Interviewer: The target is a putative toxin-antitoxin system antitoxin component, TIGR02293 family, from Cyclobacteriaceae.

Target sequence: MGIVNDFVASYGFAGDRLSLRLAKTSRNGLAYEDFSNIVADSPIPEESWADLLHVSERTMQRYKKDQKPFESIHCERILKLAMLFKFGEEVFGDMDLFKSWLFETSIPLGSQTPFSLLDTSFGMDLVKDELGRIQHGIFV

Starting minibinder: SREELLEISRRQMQLNVKAALKRAEKAPDPSVEEAEAAFRAQGEANREFFVAEGMDDLLPRVRRIYEESLDDFLRAVAAR

Predicted complex (target, then binder):
């Protein structure tokens, strides 16, 4: 919870500073409890998170059972997604409304659902940019 | 199909109207100029897609979609 709030304050403000904070937190490893809280506050279930992280159900169960910190590669992706979902909730003012948008086809995103783009860092950036356009018309 | 793409664009713009109305519940209403700029930006992203797909003949309909969405938003704000 506190980790996500620290990054939300920096989100969209200065990319370099956000990147440094992500790198530092990823180096320390994310505790499973922090991940579990992130999932509980997110618009998607743990199964979808596992898919986006390219982590099998069995591997996820081992992280849970052993309370093993997530490796830096997973940690970075988890934190970026958590911040993106917080931003989406802010843009739509309602998590259910953001969830609806997340799974609807988006013309500006090349006739893909925003959710389908979240499996890559480039796709996450595209979704972030579209959310900014919805909130403030940044494209103009 | 071309009609399906226009309907998808319409549904997306209606979600954007709902989002704008939700934000307006928690903050002062935007000026007409601010609302127009935001909805125009969203319409331009849709326009770029149709141009890239060679569907320039649909641009008047795409423009109408975002204009109708802006009108929907402004009417809903005025009705509060």
């Amino acid at each position: 919870m506190g980790i996500v709030n620290d990054f939300v304050a920096s989100y969209g403000f200065a990319g370099d500073r956000l990147s440094l904070r992500l790198a530092k937190t990823s180096r320390n490893g994310l505790a499973y409890e922090d991940f579990s809280n992130i999932v509980a506050d997110s618009p998607i279930p743990e199964e979808s998170w596992a898919d986006l992280l390219h982590v099998s159900e069995r591997t996820m169960q081992r992280y849970k059972k052993d309370q093993k910190p997530f490796e830096s590669i997973h940690c970075e992706r988890i934190l970026k997604l958590a911040m993106l979902f917080k931003f989406g909730e802010e843009v739509f003012g309602d998590m259910d409304l953001f969830k609806s948008w997340l799974f609807e086809t988006s013309i500006p995103l090349g006739s893909q659902t925003p959710f389908s783009l979240l499996d890559t860092s480039f796709g996450m950036d595209l979704v972030k940019d579209e959310l900014g356009r919805i909130q403030h018309g940044i494209f103009v | 199909s071309r009609e399906e793409l226009l309907e998808i664009s319409r549904r997306q713009m209606q979600l954007n109207v709902k989002a704008a109305l939700k934000r307006a519940e928690k903050a002062p209403d935007p000026s007409v100029e601010e609302a127009e700029a935001a909805f125009r930006a969203q319409g331009e992203a849709n326009r770029e897609f149709f141009v890239a797909e060679g569907m320039d003949d649909l641009l008047p309909r795409v423009r109408r979609i975002y204009e109708e969405s802006l009108d929907d938003f402004l009417r809903a704000v005025a009705a509060r």

Every structure here is a computed model, and every binding outcome is predicted from those models rather than measured.

What happens when the binder changes leucine 5 to arginine, arginine 23 to glutamine, alanine 38 to isoleucine and alanine 45 to serine?

Designer: Predicted affinity falls. Arg23 hydrogen-bonds to the target backbone at Val91 and Ile134, whereas the shorter glutamine reaches Glu90 and Val91. Position 5 trades packing against target Ile107 for a hydrogen bond to Ser111, Ile38 adds packing, and Ser45 only grazes target Pro108. No single change can be blamed.

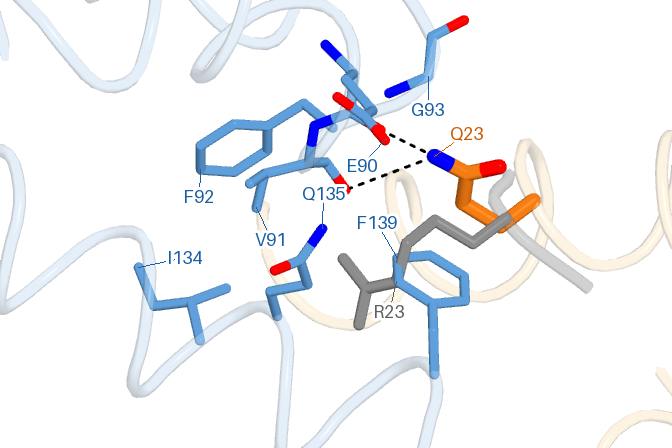
Arginine 23 (gray) to glutamine (orange), with target residues including Glu90, Val91 and Ile134 in blue. Throughout, dashed lines are the polar contacts of just the one model drawn; the text goes by what most predictions agree on, which may be fewer bonds.

Interviewer: What about serine 9 to phenylalanine with arginine 40 to tryptophan?

Designer: This variant ranks lower. Ser9 only brushes target Ile107, and Arg40 has no lasting contact. The new complex cannot be placed reliably, so the cause is unclear.

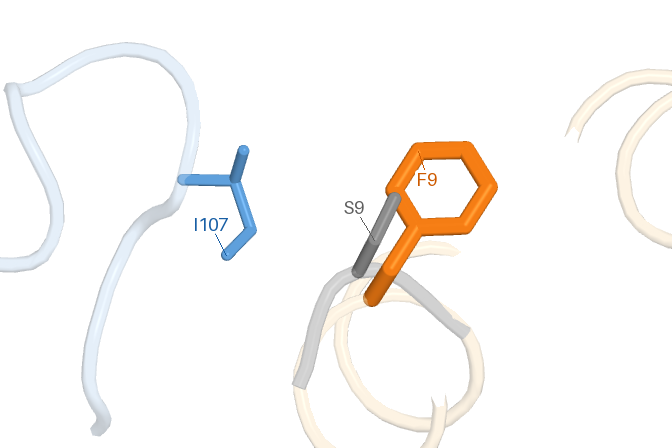
Serine 9 to phenylalanine, with target Ile107.

Interviewer: And alanine 38 to isoleucine alone?

Designer: It is expected to be a weaker binder. Isoleucine rests against target Gly137, which alanine hardly reaches, but binder Gln12 and Arg23 lose hydrogen bonds to target Ser106 and Val91. The branched side chain may nudge the binder out of position.

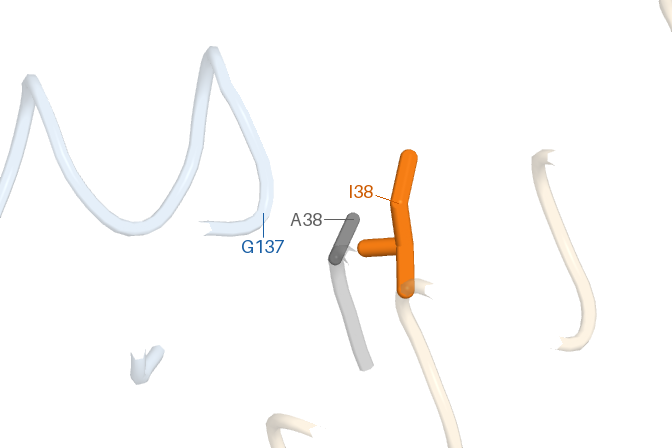
Alanine 38 to isoleucine, with target Gly137.

Interviewer: What does asparagine 46 to histidine do?

Designer: Predicted affinity rises, and this replaces the starting design as the running best. Both side chains lie against target Ile107 and Pro108, but the ring may fit that nonpolar patch better. Binder Gln42 also gains a hydrogen bond to the backbone of target Ile134.

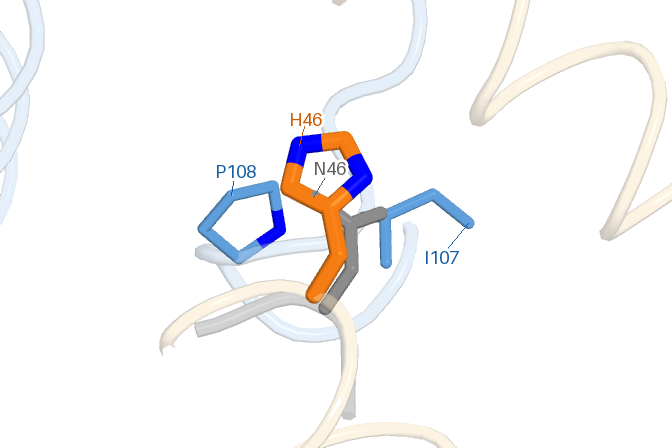
Asparagine 46 to histidine, with target Ile107 and Pro108.

Interviewer: From there, leucine 5 to phenylalanine, serine 9 to arginine, arginine 11 to asparagine and lysine 22 to leucine?

Designer: Predicted affinity falls sharply. No dependable binding arrangement emerges. Removing the salt bridges from Arg11 and Lys22 to target Glu104 and Asp94 plausibly contributes.

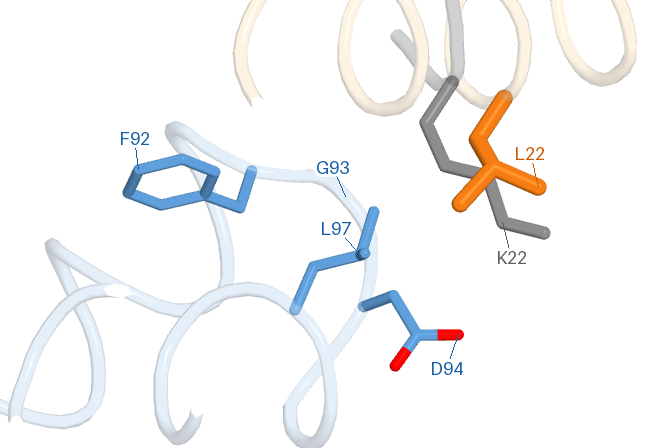
Lysine 22 to leucine, with target Gly93, Asp94 and Leu97.

Interviewer: How about lysine 26 to threonine and alanine 41 to isoleucine?

Designer: The ranking is about the same, so neither is kept. Position 26 loses its hydrogen bond to the backbone of target Gly93, while Ile41 gains packing against target His136. These effects may cancel, or both may be small.

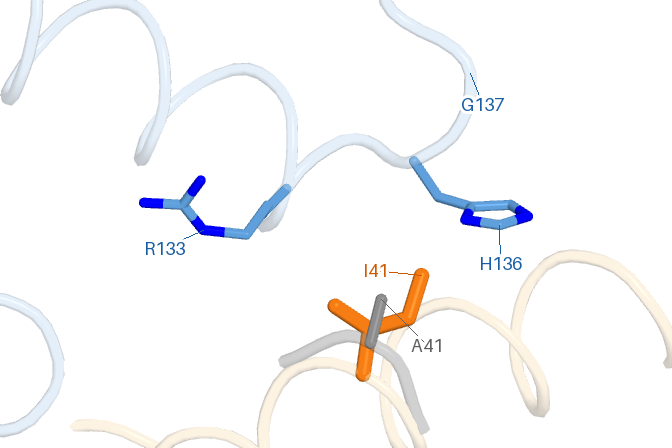
Alanine 41 to isoleucine, with target Arg133, His136 and Gly137.

Interviewer: Lysine 22 to histidine, glutamine 42 to tyrosine, histidine 46 to tyrosine and phenylalanine 50 to valine?

Designer: That ranks far lower. The original residues meet target Asp94, Ile134, Ile107 and Pro108, but their replacements have no trustworthy placement. Lost charge or crowding by the tyrosines are only guesses.

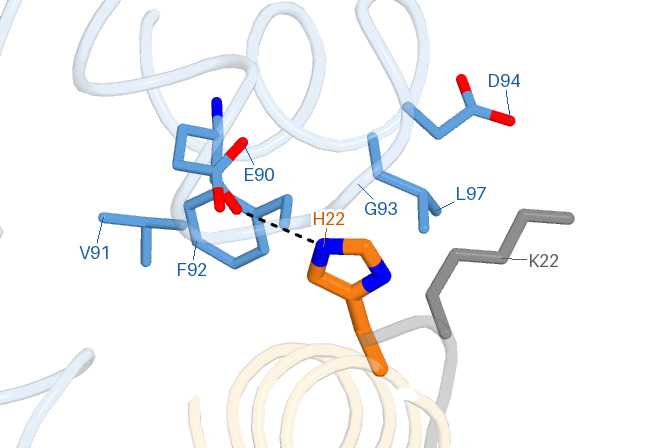
Lysine 22 to histidine, with target Gly93, Asp94 and Leu97.

Interviewer: And lysine 22 to leucine, proline 30 to alanine, histidine 46 to tyrosine and phenylalanine 49 to tryptophan?

Designer: The modelled interface deteriorates greatly. Leu22 cannot form the salt bridge to target Asp94. Trp49 keeps target Ile107 but loses Gly110 and Ser111. Tyr46 retains histidine's partners, and position 30 has little contact to lose, though either could still matter.

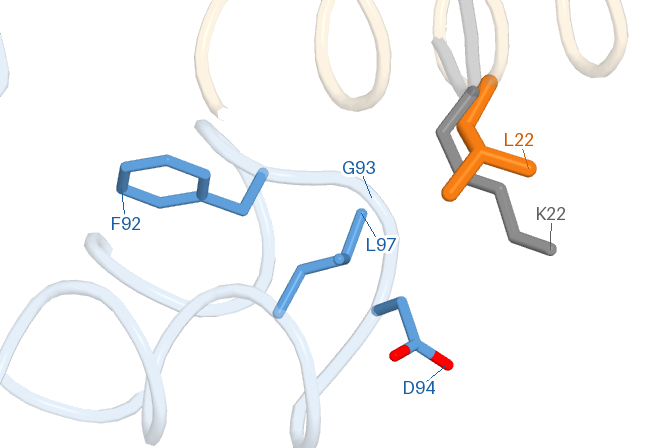
Lysine 22 to leucine, with target Phe92, Gly93, Asp94 and Leu97.

Interviewer: What about lysine 26 to alanine with alanine 37 to arginine?

Designer: Predicted affinity increases, and both carry forward. The bond to target Gly93 disappears, but the long Arg37 reaches the backbone of target His136. Binder Glu34 also hydrogen-bonds to that histidine, and binder Gln42 switches from target Ile134 to Glu130. These second-helix contacts may outweigh the loss.

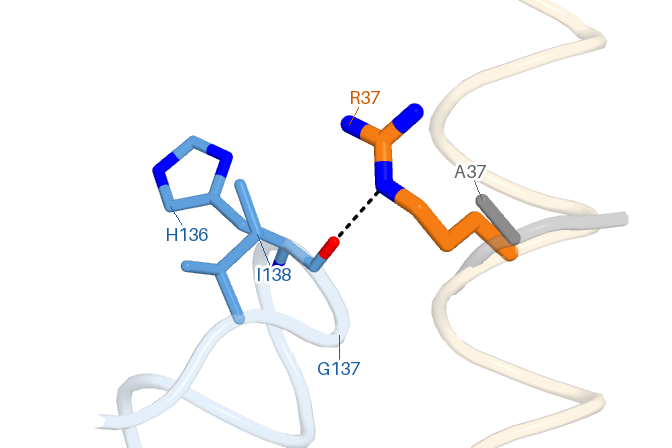
Alanine 37 to arginine, with target His136, Gly137 and Ile138.

Interviewer: Then leucine 5 to histidine, lysine 18 to leucine, alanine 26 to lysine and arginine 63 to tyrosine?

Designer: This ranks higher and becomes the running best. His5 hydrogen-bonds to target Ser111, which leucine only skims, and Lys26 regains target Gly93. Leu18 sits against target Leu97 as lysine does, perhaps as a better nonpolar match. Position 63 stays off the interface. The credit cannot be divided among them.

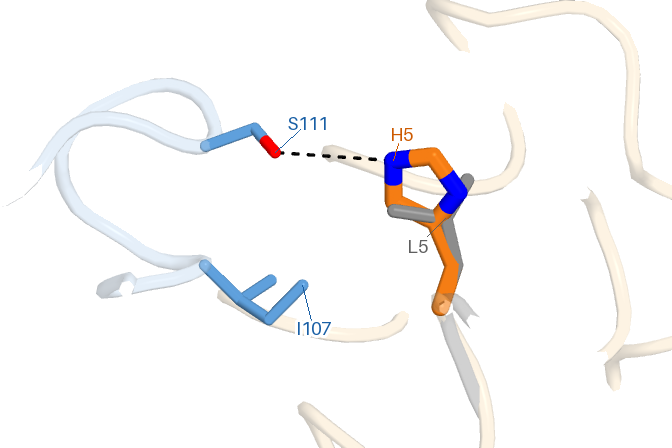
Leucine 5 to histidine, with target Ile107 and Ser111.

Interviewer: What follows from leucine 18 to lysine and histidine 46 to alanine?

Designer: A large decrease in predicted affinity. Lys18 still meets target Leu97, but Ala46 scarcely reaches target Ile107 and Pro108, probably leaving that patch poorly covered. Binder His5 and Glu34 also lose hydrogen bonds. Either change could contribute.

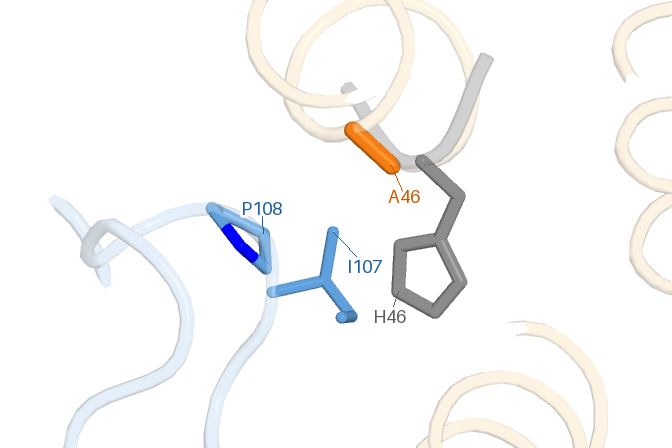
Histidine 46 to alanine, with target Ile107 and Pro108.

Interviewer: Alanine 41 to serine?

Designer: Predicted affinity holds about steady, and alanine stays. Packing against target Gly137 fades to a light touch, suggesting that this contact matters little.

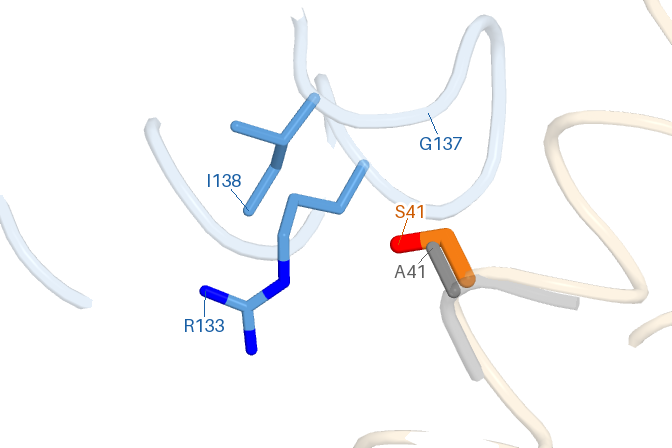
Alanine 41 to serine, with target Arg133 and Gly137.

Interviewer: How does leucine 18 to lysine fare with glutamine 42 to lysine?

Designer: It is expected to be a much weaker binder. Position 18 keeps its contact with target Leu97, but position 42 loses its hydrogen bond to target Glu130. The salt bridge from binder Arg11 to target Glu104 also goes, as does the bond from binder Arg23 to target Ile134.

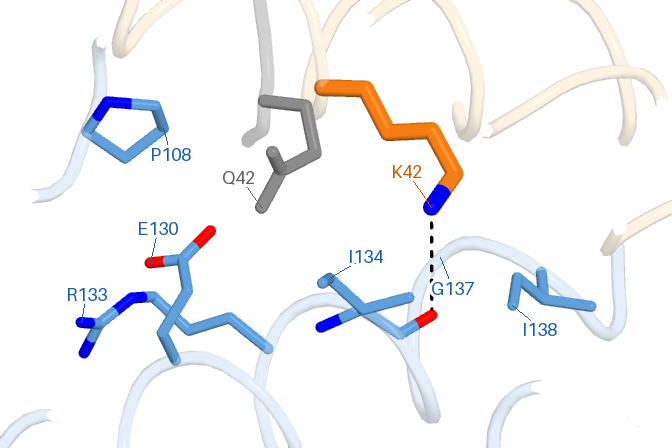
Glutamine 42 to lysine, with target Glu130, Arg133 and Ile134.

Interviewer: And isoleucine 8 to alanine?

Designer: Predicted affinity falls steeply. Alanine still touches target Thr105 and Ile107, but offers less nonpolar surface. Binder Gln12 and Arg23 lose their bonds to the target backbone, so isoleucine's bulk may help seat the whole first helix.

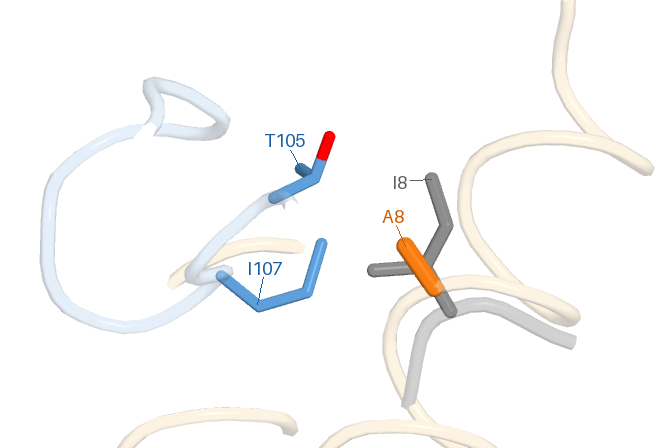
Isoleucine 8 to alanine, with target Thr105 and Ile107.

Interviewer: What about histidine 5 to arginine, glutamine 12 to methionine, alanine 19 to methionine and glutamate 34 to aspartate?

Designer: The variant ranks far lower. The binder shifts, with both methionines reaching target Phe139. Positions 5, 12 and 34 lose their hydrogen bonds to target Ser111, Thr105 and His136, respectively. The added nonpolar contact apparently fails to compensate.

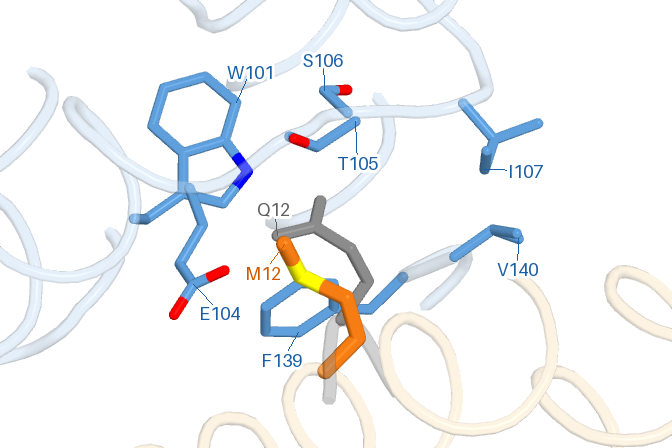
Glutamine 12 to methionine, with target Trp101, Thr105, Ser106 and Phe139.

Interviewer: Arginine 11 to glutamine, asparagine 16 to phenylalanine, glutamate 34 to threonine and arginine 37 to asparagine?

Designer: The modelled interface deteriorates. Phe16 gains packing against target Phe92 and Ile134, but the shorter, neutral residues at 11, 34 and 37 give up the salt bridge to target Glu104 and the hydrogen bonds to His136. Reach and charge probably matter here.

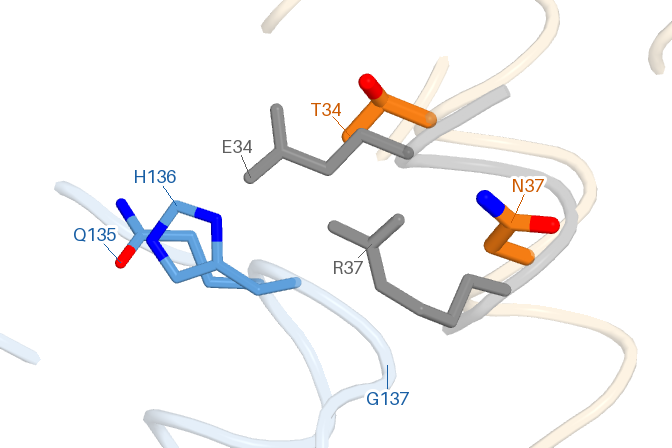
Arginine 37 to asparagine and glutamate 34 to threonine, with target Gln135, His136 and Gly137.

Interviewer: What does alanine 45 to methionine do?

Designer: It ranks about level and is not kept. Methionine retains target Pro108 and adds Arg133 and Phe139, so there seems to be room, but filling it brings no predicted benefit.

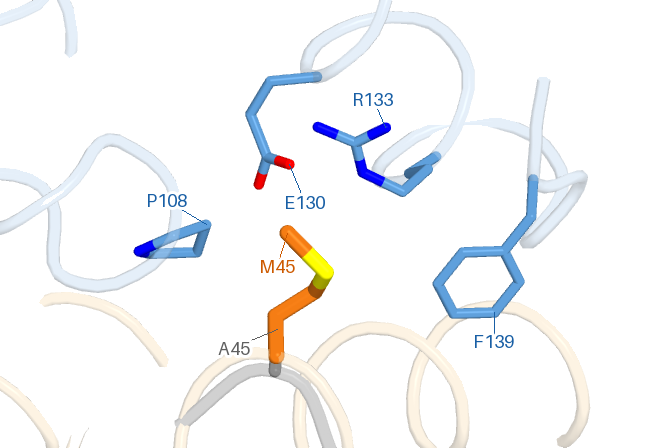
Alanine 45 to methionine, with target Pro108, Arg133 and Phe139.

Interviewer: And glutamine 42 to lysine by itself?

Designer: Predicted affinity decreases greatly, even with binder Leu18 in place. Lysine might be expected to pair with target Glu130, yet it loses that contact and only grazes Ile134. Binder Arg23 and Glu34 lose hydrogen bonds too. Repulsion from target Arg133 is one possible reason.

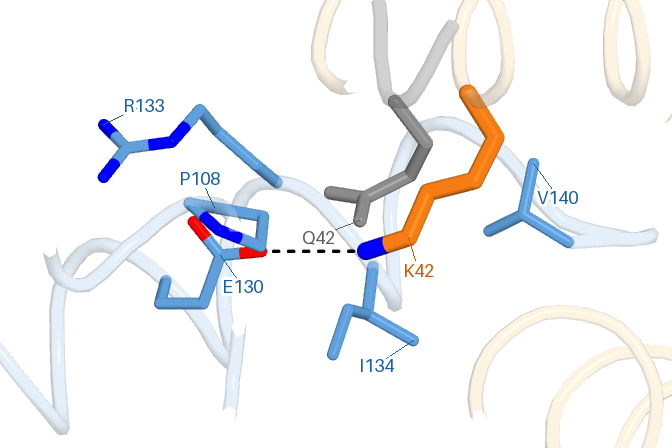
Glutamine 42 to lysine, with target Glu130, Arg133 and Ile134.

Interviewer: How about serine 9 to asparagine, leucine 15 to arginine, leucine 18 to glutamate and arginine 37 to methionine?

Designer: A much weaker binder is expected. Arg15 gains a hydrogen bond to target Ser100 and a salt bridge to Glu104, but it and Glu18 put charges against the target's nonpolar Trp101 and Leu97, which is probably costly. Met37 loses the bond to target His136, while position 9 remains marginal.

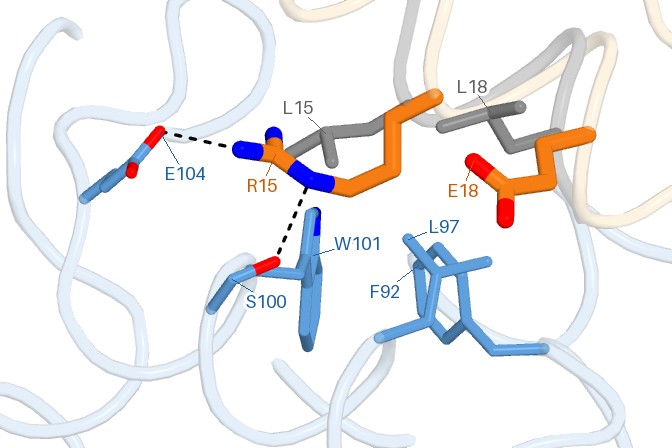
Leucine 15 to arginine and leucine 18 to glutamate, with target Leu97, Ser100, Trp101 and Glu104.

Interviewer: Which design is best overall?

Designer: The one carrying leucine 5 to histidine, lysine 18 to leucine, alanine 37 to arginine, asparagine 46 to histidine and arginine 63 to tyrosine. It ranks far higher than the start, and its interface is predicted with confidence.

Final sequence: SREEHLEISRRQMQLNVLAALKRAEKAPDPSVEEAERAFRAQGEAHREFFVAEGMDDLLPRVYRIYEESLDDFLRAVAAR

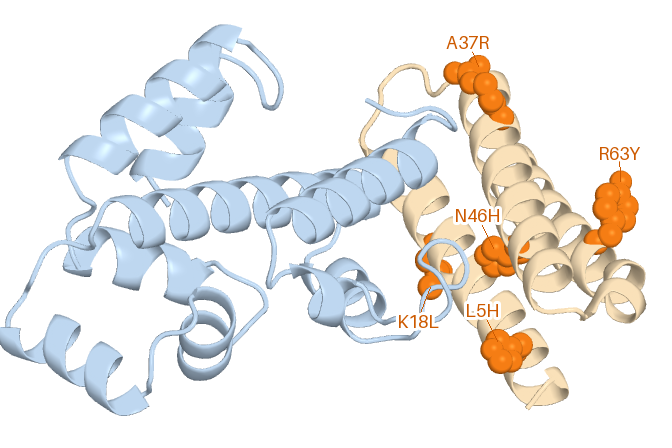
The final complex, with the target pale blue, the binder pale orange and side chains that differ from the start as orange spheres.

Interviewer: What does this target want from a binder?

Designer: The predictions favor substantial side chains over the target loop around Ile107 and Pro108, supplied by binder Ile8, His46 and Phe49. Single changes support the first two. They also appear to favor nonpolar binder residues at 15, 18 and 19, facing target Trp101, Leu97 and Phe92.

Around that packing, the favored design has polar side chains with enough reach. Binder Arg11 and Lys22 pair with target Glu104 and Asp94, binder Gln12 and Arg23 hold the target backbone, and binder Glu34 and Arg37 meet target His136, although the evidence for these comes from combined changes. At binder position 42, glutamine is strongly preferred to lysine.

The predictions argue against shrinking binder Ile8 or placing isoleucine at 38, and less directly against removing the salt bridges or putting charges on the nonpolar patch. Binder positions 41 and 45 tolerate extra bulk, but show no predicted gain from it.